Engineer: Which surface of the target, a fungal killer toxin Kp4 domain-containing protein, does this minibinder cover?

Target: MHFTTLIASAVLALGVSAEGINCHGSSNCANAGFKLTGLLRTAQDLNDNKWYYNGQHIACWQALDKTGFCAFLQNTGGLPGKDIKKLLQELVNHGCAKCGSVPAFYPSDNDIKSHGMLTVNYVSKTNCNGLC

Starting binder: QEDFDERGADFQQEFLRRIRFQDPKLFQQYNQAMDRIAQEAGDDGQSEETQQAQDRVFQRTFLQFLQNQGGDSSEQNRRLLEFFFYYNRRRA

In silico complex, binder last:
């Protein structure tokens, strides 16, 4: 009798969950004309190999008053554009319409304390050093 | 002949992969410093000054990681060091 069968069964019983992604954010997310699918379209122009550190604005939707909504990393240590594209797609696939967060190692390891996350949320001052 | 921007991202990902597993306390310090810089800068913090501060934390952390490896200078660590100095000279 091998414990590998039990481990595989336990992983299947525990592991395949949509939990880890949330669609939460600022109260401003509810009132915005912003759509996450539009940000994902903008993000297709990211250079796959460009590196972003925690807190850098990666892609933004900018309102006329330069407030808006940006994608940025939290607690990851950094990620390249190719991983950010993948994570933004996961946010959209989950059904988030505007704001939300996805674990950086989604879906294989959803522990954001260990690996951090990609967040789309309101920012009071956007800049377009990333994409707009 | 020259594909260093594409390989720069690979370098940074390989470093973070190694430090997470080989020196998790140093990774935690690095990550906390990165978040602190971003948080202290606030919504105005996407300036070149903030990005340069984060670059300095990355550089210091990478060099400390290599020092903590001591005499265990595998071919992989040599390649990381070569990319680190080459990549930083191109960005300066």

Analyst: Mostly loops: the target's N49 to H57, N75 to P80, and the region around K125. They offer exposed aromatic rings, polar side chains and backbone groups. Every structure and outcome here comes from a prediction model's assessment of the interface, with nothing measured in a lab.

Engineer: What does the binder variant Q12R/M34R do? Q12 touches target W51 and hydrogen-bonds to Y53, while M34 rests against target Y53 and N54.

Analyst: Predicted binding is greatly reduced, with no reliable pose. Two long, charged side chains may fit poorly around these rings.

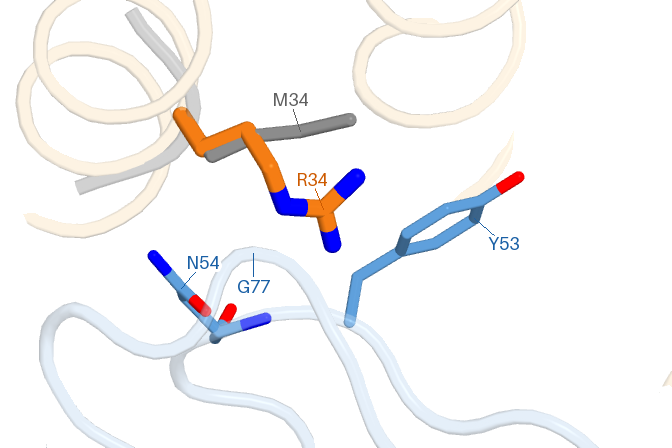
Binder M34R, overlaid on the parent's pose near target Y53, N54 and G77, with the old side chain gray, the new orange and target residues blue. In every panel, a dashed line is a polar contact in that particular model; some don't hold up in repeat predictions, and the text doesn't count them.

Engineer: And E6H/F27L/D44Q/F58W? In order, these positions touch target N49, graze T76 and S114, form a salt bridge with K125, and contact Y53.

Analyst: The calculation disfavors it and leaves its placement uncertain. Removing the charge pair could contribute.

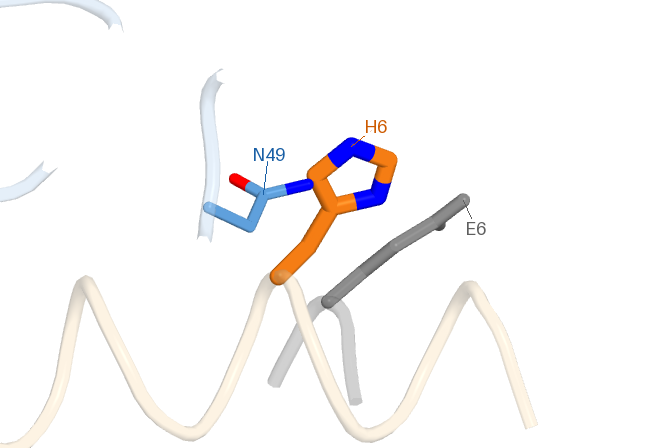
Binder E6H beside target N49.

Engineer: What about D10Y/F27H? D10 forms a salt bridge with target K82, and F27 grazes target T76 and S114.

Analyst: The modelled interface deteriorates sharply, leaving no dependable pose. Tyrosine cannot supply aspartate's charge, though either mutation could be responsible.

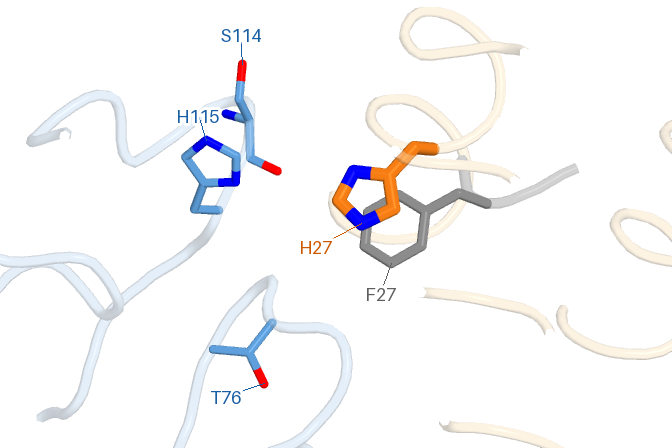
Binder F27H near target T76, S114 and H115.

Engineer: Take E6Y/Q12N/D44Y/Q54R. The first three contact target N49, W51/Y53 and K125. Q54 touches target Y53 and hydrogen-bonds to Q56 and the N54 backbone.

Analyst: It is strongly disfavored, and the model cannot place it confidently. Disturbing several polar contacts together may explain that.

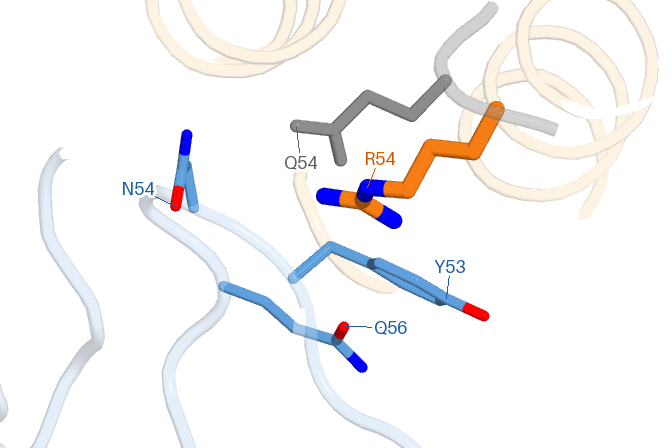
Binder Q54R near target Y53, N54 and Q56.

Engineer: How about M34Q/Q46N? M34 lies against target Y53 and N54. Loop residue Q46 hydrogen-bonds to the target's G55 and H57 backbone and touches Q56, H57 and N127.

Analyst: Predicted binding is greatly improved, making this the parent sequence. Q34 keeps both neighbors. N46 retains H57 and N127 but releases G55 and Q56, and binder R20 gains target F105. Glutamine may suit the polar surroundings, or the shorter asparagine may seat the loop better; their contributions cannot be separated.

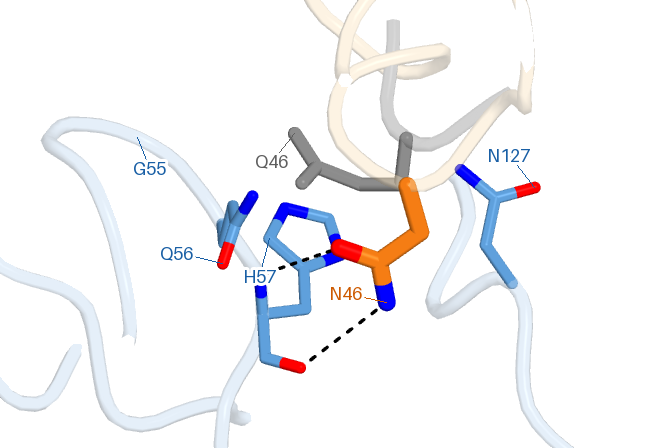
Binder Q46N beside target G55, Q56, H57 and N127.

Engineer: What follows from L16M/A38H/F58Y/F85M? L16 touches target W51 and G77, A38 touches N54, and F58 touches Y53. F85 has no consistent target contact.

Analyst: The calculation strongly disfavors it, giving no trustworthy pose. Histidine might crowd the loop that alanine sits against.

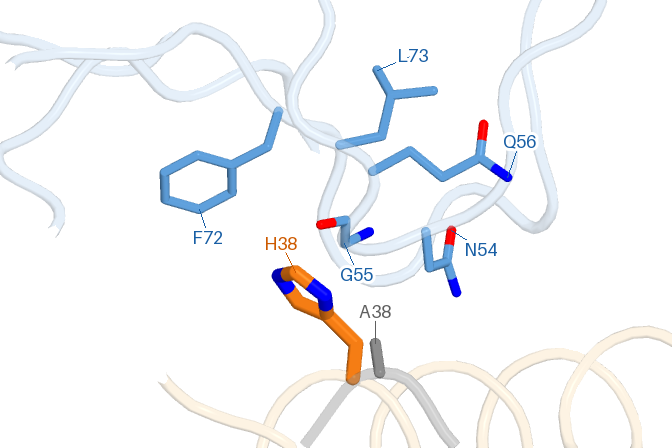
Binder A38H, overlaid on the parent's pose near target N54, G55, Q56, F72 and L73.

Engineer: And Q34K/F58Y? Both positions touch target Y53, and Q34 also meets N54.

Analyst: Predicted binding is much reduced, and the pose is unresolved. Burying lysine's charge or tyrosine's hydroxyl could be costly.

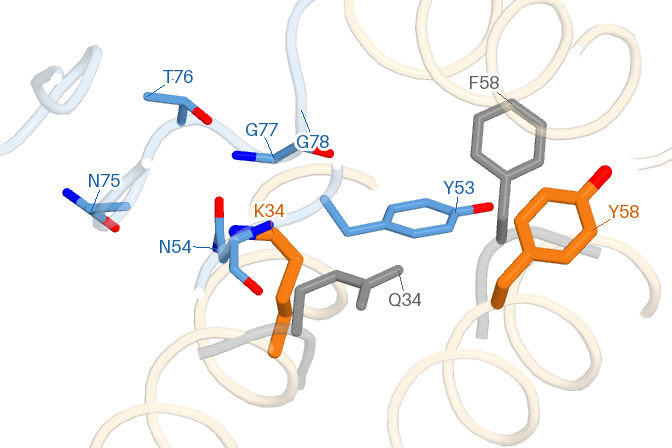
Binder Q34K/F58Y, overlaid on the parent's pose near target Y53, N54 and N75 to G78.

Engineer: Consider E6A/Q12E. E6 touches target N49, while Q12 touches W51 and hydrogen-bonds to Y53.

Analyst: The modelled interface deteriorates. A6 loses steady contact, E12 keeps only W51, and binder D35 loses its bond to the target's N75 backbone. Glutamate matches glutamine's shape but lacks its hydrogen-bond donor, which may matter here.

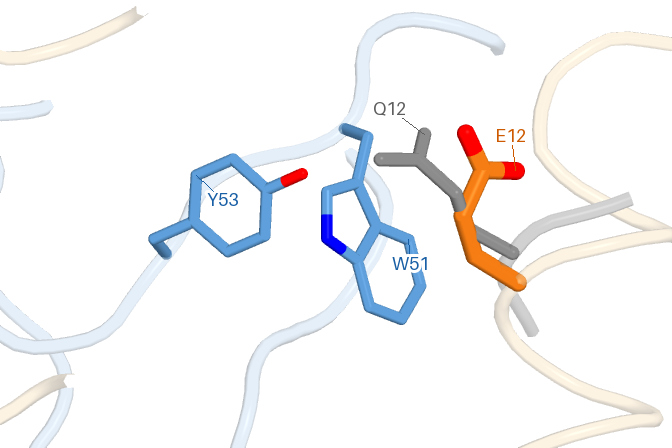
Binder Q12E beside target W51 and Y53.

Engineer: What about E6N/F27Y/D35Q/G45N? E6 meets target N49, F27 grazes T76 and S114, D35 hydrogen-bonds to N54 and the N75 backbone, and G45 brushes G55 and Q56.

Analyst: It is heavily disfavored, without a credible pose. The binder's loop may depend on glycine's flexibility, though that is not isolated.

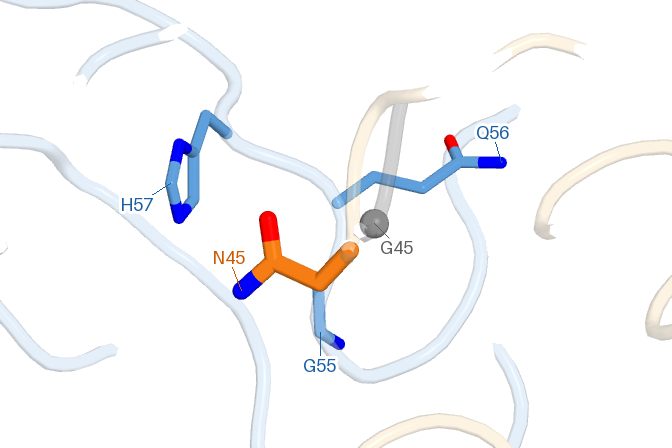
Binder G45N, overlaid on the parent's pose near target G55, Q56 and H57.

Engineer: And Q13N/D43E? Q13 touches target W51 and P80 and hydrogen-bonds to D83. D43 touches target K125 and bonds to S124 and, through its backbone, N127.

Analyst: Predicted binding is reduced. Only the N127 bond disappears, so the longer glutamate may displace the loop.

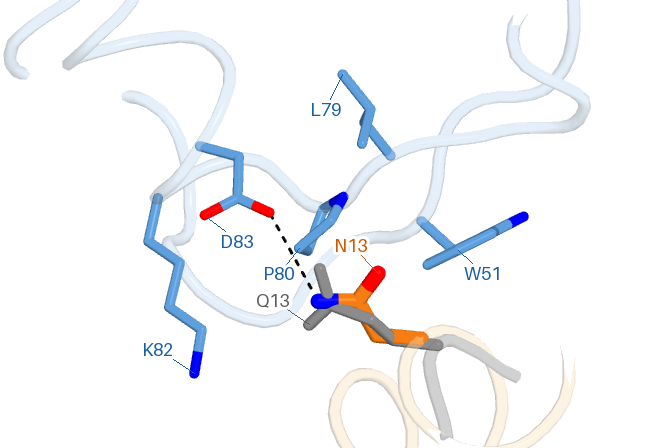
Binder Q13N near target W51, L79, P80, K82 and D83.

Engineer: How does D5L/A9T/Q12I/Q34Y fare? D5 grazes target N47 and N49, A9 touches N49, Q12 meets W51 and Y53, and Q34 meets Y53 and N54.

Analyst: The modelled interface deteriorates badly, with no settled placement. Isoleucine cannot make Q12's hydrogen bond, and tyrosine may be too bulky at 34.

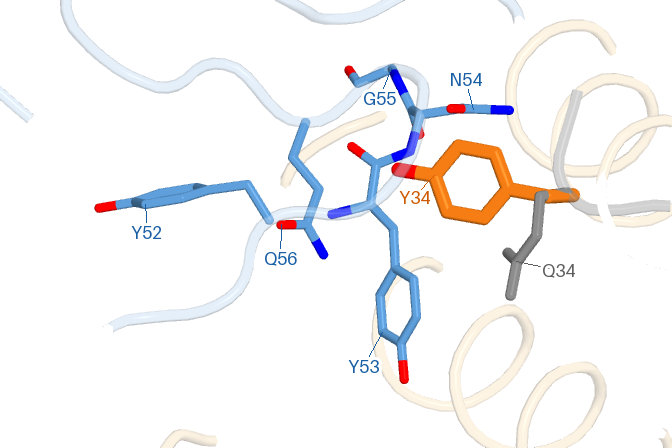
Binder Q34Y, overlaid on the parent's pose near target Y52 to Q56.

Engineer: What about A9V/Q34E/Q54F/D55L? A9 touches target N49. The others surround target Y53, with D55 hydrogen-bonding to it and Q54 to N54 and Q56.

Analyst: Predicted binding is sharply reduced, and no pose is reliable. Removing D55's bond or adding charge at 34 are plausible causes.

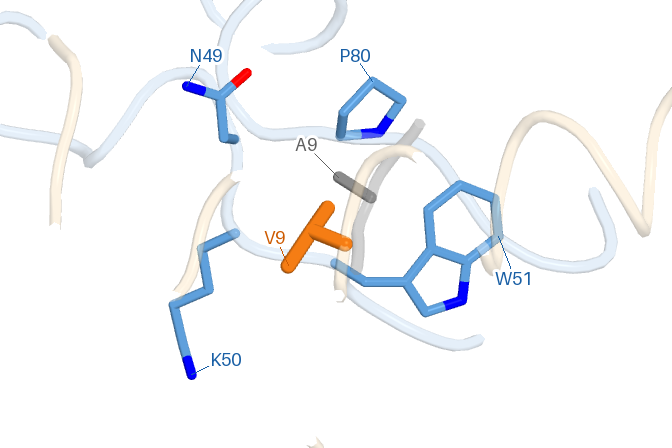
Binder A9V, overlaid on the parent's pose near target N49, K50, W51 and P80.

Engineer: And G8A/Q13T/A38V/Q54L? G8 has no regular target contact. Q13 meets target W51, P80 and D83, A38 touches N54, and Q54 touches Y53 while bonding to N54 and Q56.

Analyst: The calculation favors it, so it becomes the parent sequence. L54 rests against target Y53 and Q56, V38 meets G55, and T13 only skims W51 and P80. Binder R20 gains target S114 and H115, and F27 settles against T76, while binder N31 and D35 lose hydrogen bonds. Better nonpolar packing may outweigh those losses, and A8, still without contact, may stabilize its helix.

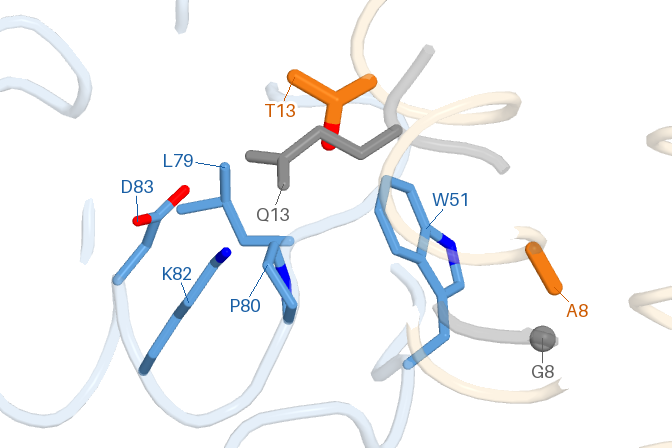
Binder Q13T/G8A near target W51, L79, P80, K82 and D83.

Engineer: Take A9Y/T13S/Q34L/F58W. A9 skims target N49, W51 and P80, T13 the latter two, and F58 skims Y53. Q34 now touches target Y53 and hydrogen-bonds to N54 and G77.

Analyst: The modelled interface deteriorates greatly. Y9 engages target W51, P80 and D83, and W58 presses against Y53. But L34 keeps its neighbors without the hydrogen bonds, and binder Q12 loses its Y53 bond. Added bulk apparently cannot replace those polar links.

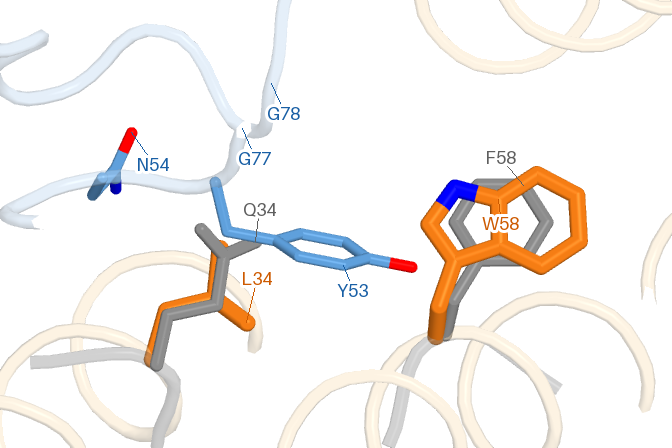
Binder Q34L/F58W near target Y53, N54, G77 and G78.

Engineer: What about E2D/A9L/F27Y/Q51E? E2 and A9 lightly touch the target's N49 region, and F27 meets T76. Q51 touches target Y53 and hydrogen-bonds to Q56 and the W51 backbone.

Analyst: It is strongly disfavored, with an uncertain pose. Glutamate cannot donate a bond to a backbone carbonyl, which is one possible cause.

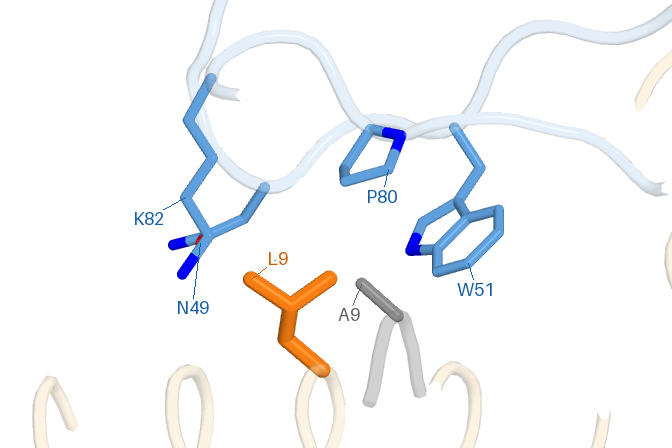
Binder A9L near target N49, W51, P80 and K82.

Engineer: And Q12V/Y30Q/N31S/Q51E? Q12 meets target W51 and Y53, and Q51 meets those plus Q56. Y30 and N31 hydrogen-bond to the target's G77 backbone, N31 also to N54 and N75.

Analyst: Predicted binding is reduced, and the binder shifts. V12 loses steady contact and E51 keeps only Q56. Q30 and S31 still bond to G77, but S31 lets go of N75. Despite new bonds elsewhere, losing hold of W51 and Y53 probably hurts.

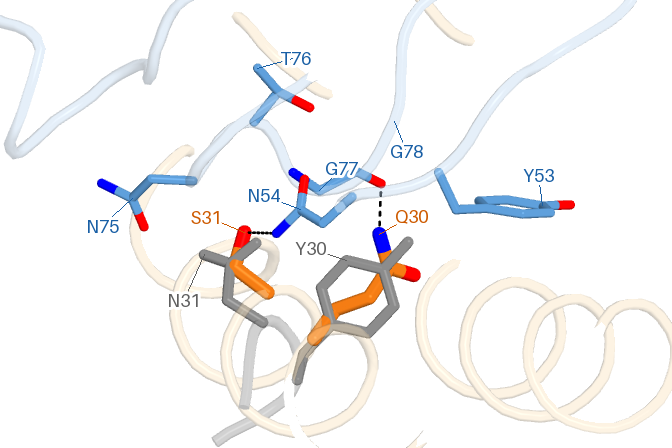
Binder N31S/Y30Q near target Y53, N54 and N75 to G78.

Engineer: How about E6H/A9V/F27S/Y30I? E6 touches target N49, A9 skims N49, W51 and P80, F27 meets T76, and Y30 touches and bonds to G77.

Analyst: The modelled interface deteriorates severely. V9 makes fuller contact, but H6 only grazes the target, S27 and I30 disengage, and binder Q12 loses its Y53 bond. Removing both rings likely uncovers the target's T76 and G77.

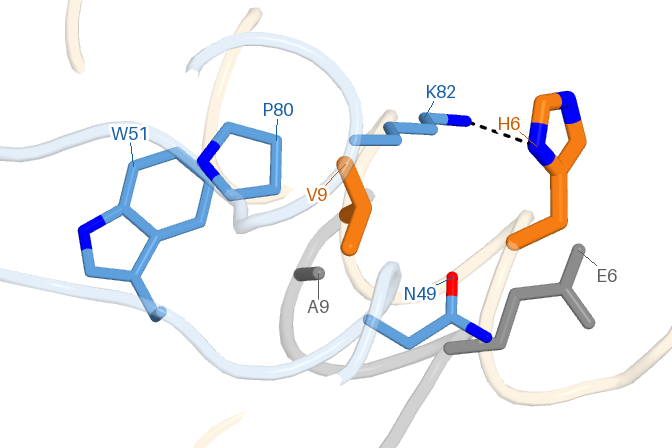
Binder A9V/E6H near target N49, W51, P80 and K82.

Engineer: Which design is best overall?

Analyst: The one carrying G8A/Q13T/M34Q/A38V/Q46N/Q54L. Its predicted interface is confident and greatly improved over the start.

Final binder: QEDFDERAADFQTEFLRRIRFQDPKLFQQYNQAQDRIVQEAGDDGNSEETQQALDRVFQRTFLQFLQNQGGDSSEQNRRLLEFFFYYNRRRA

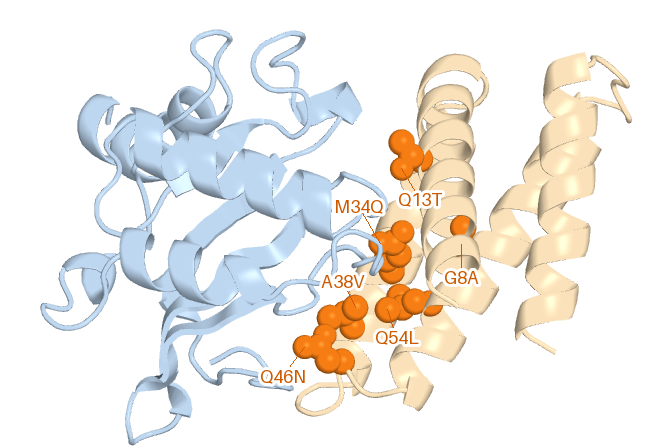
The final complex, with the target pale blue, the binder pale orange and side chains that differ from the start as orange spheres.

Engineer: What does this target want from a binder?

Analyst: The predictions favor hydrogen bonds to its loops, flanked by moderate nonpolar packing. Around target W51 and Y53, that means binder amides Q12 and Q51, acceptor D55, and leucines at 16 and 54. Target N54 and N75 to G77 suit binder amides N31 and Q34, with rings at 27 and 30. Binder V38 covers target G55, N46 bonds to H57's backbone, D43 pairs with K125, and R20 reaches S114 and H115.

The calculations disfavor variants that replace Q12, Q34, Q51 or F27, or enlarge A9 or F58. Since mutations always come in groups, those warnings are inferences about any single position.